Editing a minibinder against a Streptomyces DUF192 protein

The surface this binder covers is mostly loop. The target, a DUF192 domain-containing protein from Streptomyces, presents a long loop rich in leucine, proline and glycine, a shorter loop carrying serine, histidine and phenylalanine, and a helix with a tyrosine and several arginines. A 78-residue minibinder lies across all three. Every structure and every change in binding described here is calculated, and none has been measured.

The target sequence is: MGWRDGTGTLRVGDGEAGGPGAFPVEVPVEIAASYRTRARGLLGRDGIDGAMLLTPCGSVHTFRMRFAIDVAYLDRRLRVIAVVPGMRPGRLGLPRPRARHVLEAEAGALERWGVRPGVRLVVDAPVTG

The starting binder sequence is: NEADEMKVDLDNEVIAKFSAEDLLKVEKMYLDQAKDLKKFLKESPKSEKKEIKAIIKVIEAAARGAKAKLKKLLKKLQ

In the starting model, the binder's opening loop forms backbone hydrogen bonds with target Gly90 and Leu92, and its first helix rests against target Leu94. Its second helix runs from target Pro97 to the helix bearing target Tyr35, while its third meets target Phe63 and Arg64. Each variant is made from, and compared with, the best design so far, called the reference.

The first edit is Met29Gln, in the binder's second helix, where methionine lies against target Gly58, Pro95 and Arg96. Predicted binding is essentially unchanged, and the starting design remains the reference. Glutamine keeps the Gly58 and Pro95 contacts and hydrogen bonds to the backbone of Arg96. Elsewhere, binder Gln33 gains a hydrogen bond to target Ser59. In this setting, the new polar contacts may simply offset the loss of methionine's nonpolar surface.

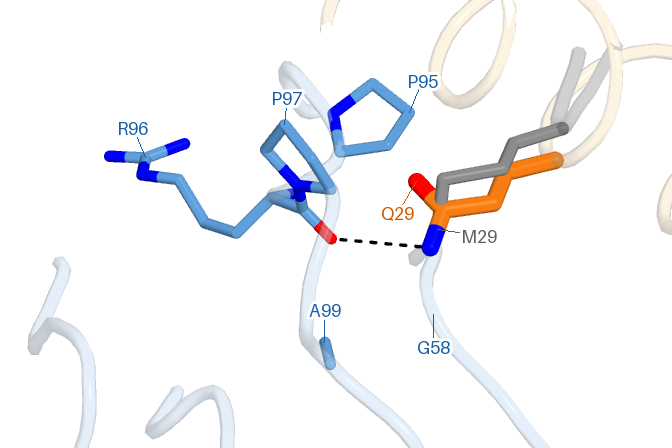
Met29Gln beside target Gly58, Pro95, Arg96, Pro97 and Ala99, with the old side chain in gray, the new one in orange and the target's residues in blue. Only one of the repeated predictions is pictured each time, with dashes for its possible hydrogen bonds; the text follows the consensus of the predictions, so the two can differ.

Tyr30Leu alters the next residue along. The tyrosine touches target Leu92 and Pro95 and forms a hydrogen bond with the backbone of target Gly93. This edit is expected to reduce affinity and is dropped. Leucine retains only the Pro95 contact, and a few gains elsewhere in the interface do not compensate. It is probably too short to span the target loop from Pro95 to Leu92 as the aromatic ring does.

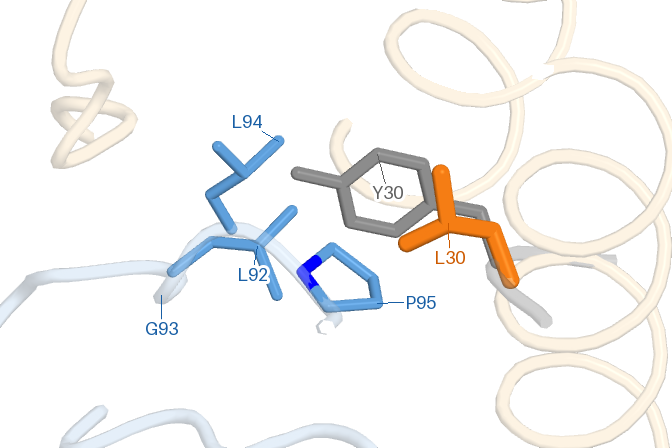
Tyr30Leu with target Leu92, Gly93, Leu94 and Pro95.

In the binder's first helix, Ile15Pro replaces a side chain that leans on target Leu94. The edit is predicted to be damaging, so isoleucine stays. Proline makes no lasting contact with the target, and the backbone hydrogen bond between binder Asp9 and target Leu92 also disappears. Proline restricts the backbone and has no amide hydrogen, so it may disturb the preceding loop as well as giving up a hydrophobic contact.

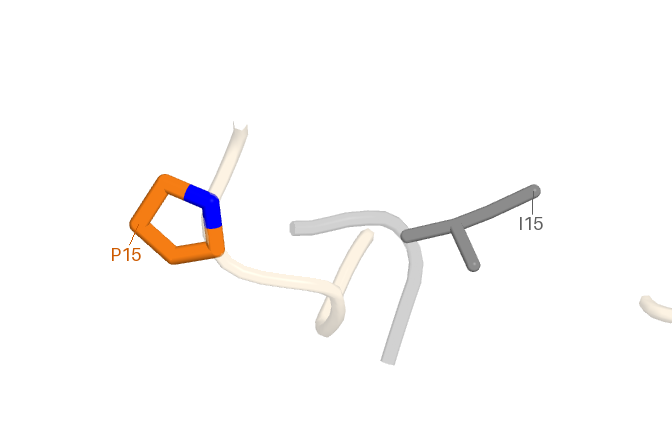
Ile15Pro, with the old binder laid onto the new pose and no target residue near enough to draw.

Ala3Asp puts a negative charge near the binder's N terminus, where alanine has no consistent contact with the target. It is predicted to be tolerated, with no gain that would change the reference. Aspartate finds no steady partner either, which probably explains why the charge matters so little.

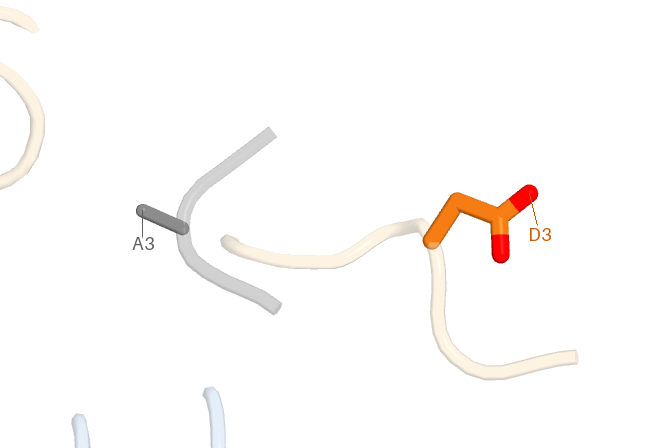
Ala3Asp, with the old binder superimposed on the new pose and no target residue within drawing distance.

Gln33His returns to the second helix, where glutamine only grazes target Ser59, Val60, His61 and Leu92. Predicted binding is improved, and this variant becomes the reference. Histidine hydrogen bonds to Ser59 and sits against both Ser59 and Val60. Other contacts appear along the helix: binder Met29 with target Pro97, binder Phe40 with target Arg36, and binder Glu43 with target Tyr35. A flat, fairly rigid ring that can also hydrogen bond seems to fit the short target loop better than a flexible amide.

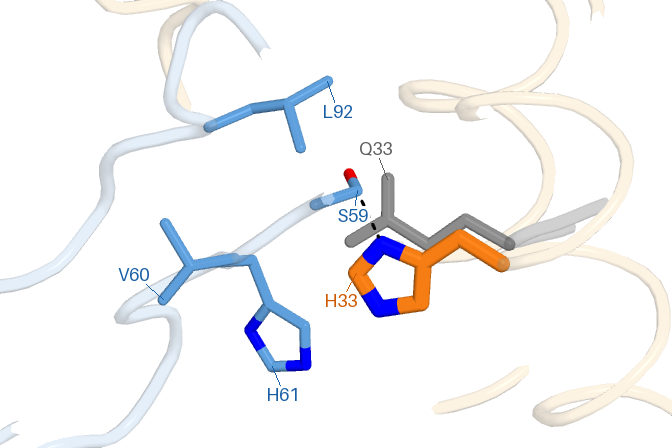
Gln33His with target Ser59, Val60, His61 and Leu92.

With His33 in place, Val14Thr edits a first-helix residue that touches target Leu94 and Arg96. Affinity is expected to stay about the same, and valine is retained. Threonine touches the same residues. It has nearly the same branched shape as valine, with a hydroxyl in place of a methyl group, so shape may count for more here than being strictly nonpolar.

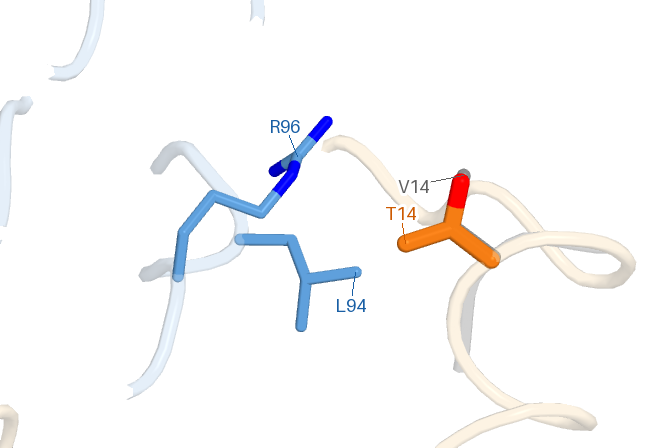
Val14Thr with target Leu94 and Arg96.

Val26Tyr introduces an aromatic ring in the second helix, where valine nestles against target Pro95 and Pro97. Predicted binding is greatly reduced, and the edit is discarded. Tyrosine still touches both prolines and even reaches target Leu94, but binder Phe18 loses its contact with Pro97. The likely trouble is crowding, with the ring intruding on space that its neighbor uses. A side chain can touch more of the target and still make a poorer interface.

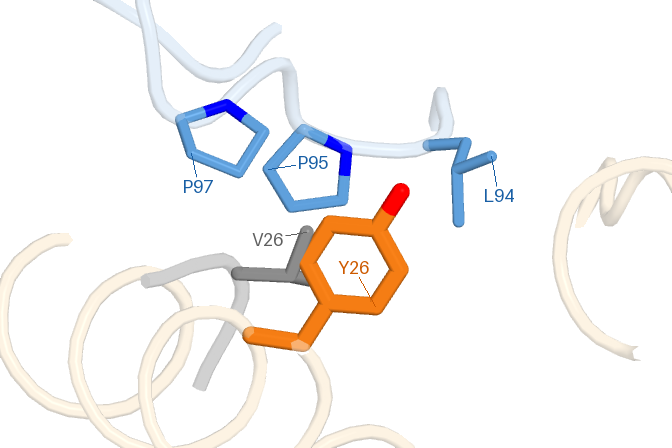
Val26Tyr with target Leu94, Pro95 and Pro97.

Phe18Trp changes that neighbor, which sits in the loop between the binder's first two helices and contacts target Leu94 and Pro97. The edit is predicted to be advantageous and joins His33 in the reference. Tryptophan keeps the same partners, and its broader ring may cover them more fully. There are more distant changes too: binder Asp9 gains a salt bridge to target Arg91 and a contact with target Gly93, while binder Tyr30 loses its hydrogen bond to the Gly93 backbone. That bond therefore looks dispensable, which suggests that Tyr30 is valuable mainly for its ring.

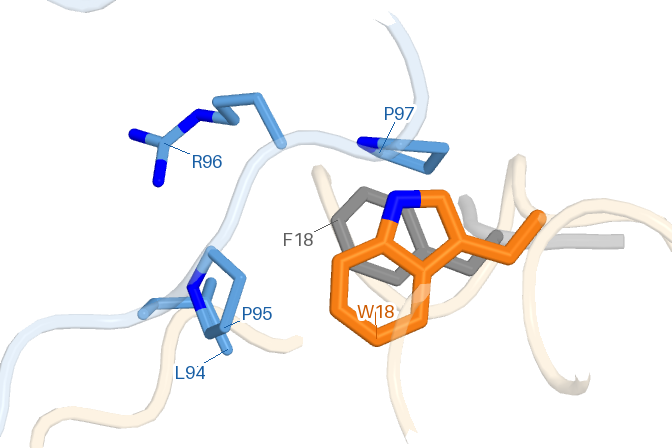
Phe18Trp with target Leu94, Pro95, Arg96 and Pro97.

Met29Gln is now made on the reference carrying Trp18 and His33. Here the methionine touches target Gly58, Pro95, Arg96, Pro97 and Ala99. The edit is expected to enhance affinity and is carried forward. Glutamine lies against Gly58, Pro95 and Pro97 and hydrogen bonds to the backbones of Arg96 and Ala99, while binder Lys7 picks up a contact with target Arg91. Since the same edit is neutral in the starting design, its value depends on context. The intervening edits may seat the helix so that a polar residue suits this stretch of target backbone, although the contacts do not establish that the hydrogen bonds cause the gain.

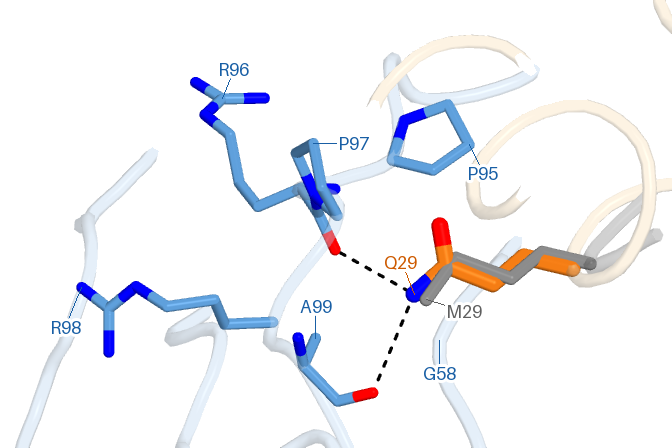
Met29Gln with target Gly58 and the stretch from Pro95 to Ala99.

In the binder's third helix, Glu51Ser replaces a glutamate that forms a salt bridge with target Arg64. Predicted binding hardly moves, and the reference keeps its glutamate. Serine only brushes target Phe63 and Arg64, so the bridge appears to contribute little. This is common for salt bridges at protein surfaces, where water competes for both charges.

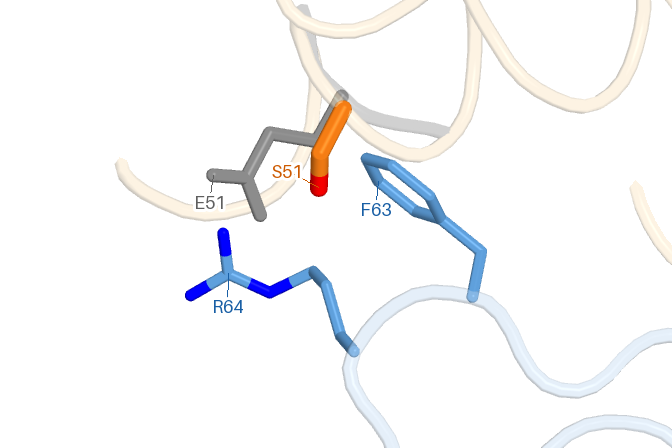
Glu51Ser with target Phe63 and Arg64.

Val14Gln revisits the binder valine that rests on target Leu94 and Arg96. The model predicts reduced binding, so valine stays. Glutamine touches Arg96 and hydrogen bonds to it, but lets go of Leu94. Taken with the tolerated threonine, this suggests that the position needs a compact, branched side chain against Leu94, and that a hydrogen bond to the arginine is a poor substitute.

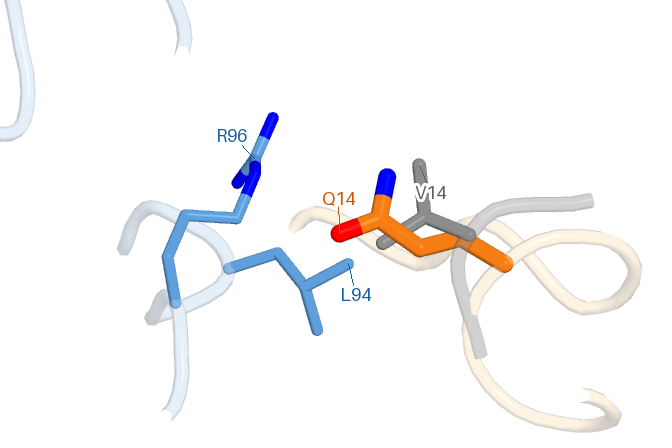
Val14Gln with target Leu94 and Arg96.

Gln29Ser shortens the binder glutamine that contacts target Gly58, Pro95 and Pro97 and bonds to the backbones of target Arg96 and Ala99. The edit is predicted to be tolerated, and Gln29 remains in the reference. Serine keeps only the Gly58 and Pro95 contacts. Because the hydrogen bonds vanish at no clear cost, they are unlikely to be the whole reason for glutamine's advantage over methionine. Polarity itself may help in this background, but the contacts leave the question open.

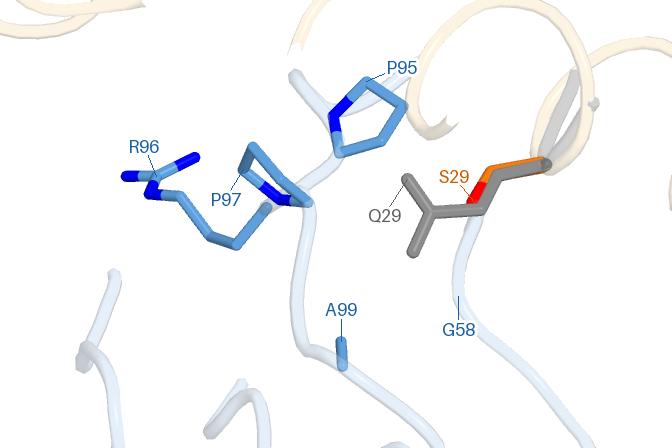
Gln29Ser with target Gly58, Pro95, Arg96, Pro97 and Ala99.

Ile55Met edits the third helix, where isoleucine sits against target His61 and Phe63. It is expected to reduce affinity sharply and is not kept. Methionine touches the same residues, but the binder's second helix loses contacts: His33 no longer bonds to the backbone of target Ser59, Leu37 leaves target Ala39, and Phe40 leaves target Arg36. The longer, unbranched side chain may shift how the binder sits, loosening the neighboring helix from the target.

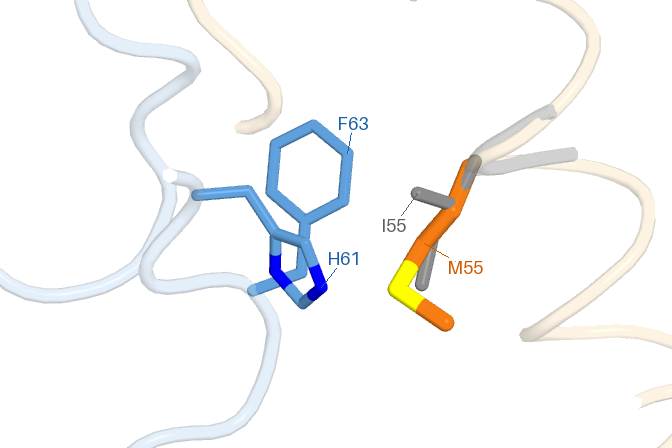
Ile55Met with target His61 and Phe63.

Ile55Val removes a single carbon from the same isoleucine beside target His61 and Phe63. Predicted binding is about the same, and the reference stands. Valine holds on to both partners without the losses seen with methionine. Isoleucine and valine both branch close to the backbone, so a compact shape seems to matter here beyond hydrophobic character alone.

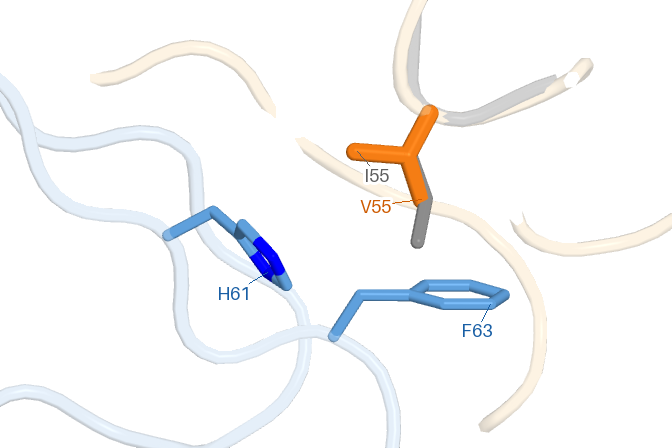
Ile55Val with target His61 and Phe63.

Glu5Gln removes a charge from the binder's opening loop, where glutamate makes only glancing contact with target Gly90. No real change in affinity is expected, and the edit is not adopted. Glutamine has no stable contact with the target, consistent with a side chain that lies at the fringe of the interface.

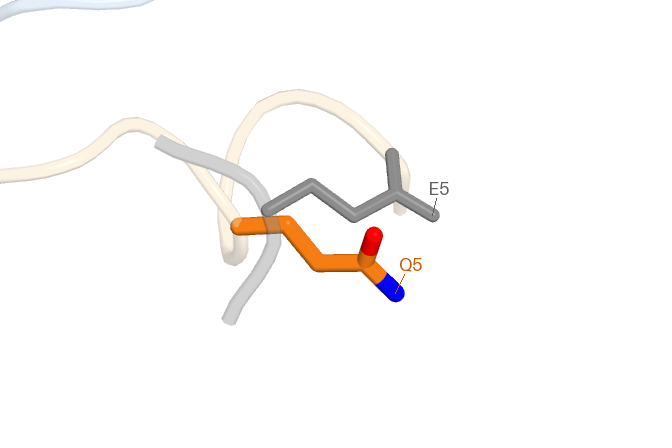
Glu5Gln, with no target residue close enough to be shown.

Lys39Glu reverses a charge in the second helix, where lysine lies along target Tyr35. The reversal is predicted to be tolerated, leaving the reference as it is. Glutamate lies along Tyr35 too. The contact probably relies on the carbon stem that both side chains share, with little role for the charged tip.

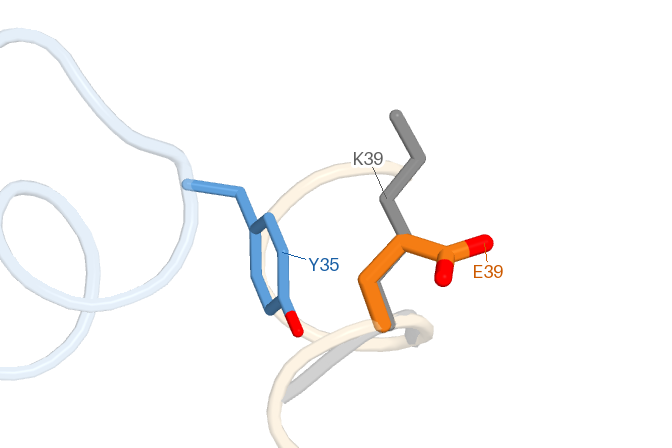
Lys39Glu with target Tyr35.

The best design overall carries Phe18Trp, Met29Gln and Gln33His. Its predicted binding is far better than that of the starting design, and its interface is modelled with confidence.

Its sequence is: NEADEMKVDLDNEVIAKWSAEDLLKVEKQYLDHAKDLKKFLKESPKSEKKEIKAIIKVIEAAARGAKAKLKKLLKKLQ

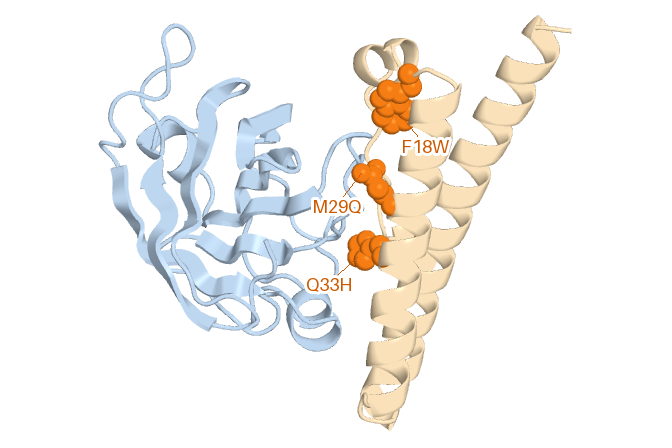
The whole final complex, with the target in pale blue, the binder in pale orange and the side chains that differ from the start as orange spheres.

The predictions favor a binder that covers the target's loop from Leu92 to Pro97 with closely fitted, mostly nonpolar side chains. On the binder, that means a broad aromatic ring at position 18, tyrosine at 30, isoleucine at 15, a small residue such as valine at 26, and valine or threonine at 14. Backbone hydrogen bonds from binder Lys7 and Asp9 to target Gly90 and Leu92 accompany this packing, although neither binder residue is edited here.

Against the target's shorter loop, the predictions favor histidine at binder position 33 and a compact, branched isoleucine or valine at 55. Once Trp18 and His33 are present, they also favor a polar residue at 29, where serine does about as well as glutamine. Binder Asp36, Leu37, Phe40 and Glu43 meet the target's helix, but their importance is untested. Binder positions 3, 5, 39 and 51 each accept the change of charge tried there.

The changes to avoid, according to the predictions, are above all a bulky ring at 26 and a long methionine at 55, followed by proline at 15, leucine at 30 and glutamine at 14. This target appears to reward side chains that fit the space available and leave their neighbors' contacts intact.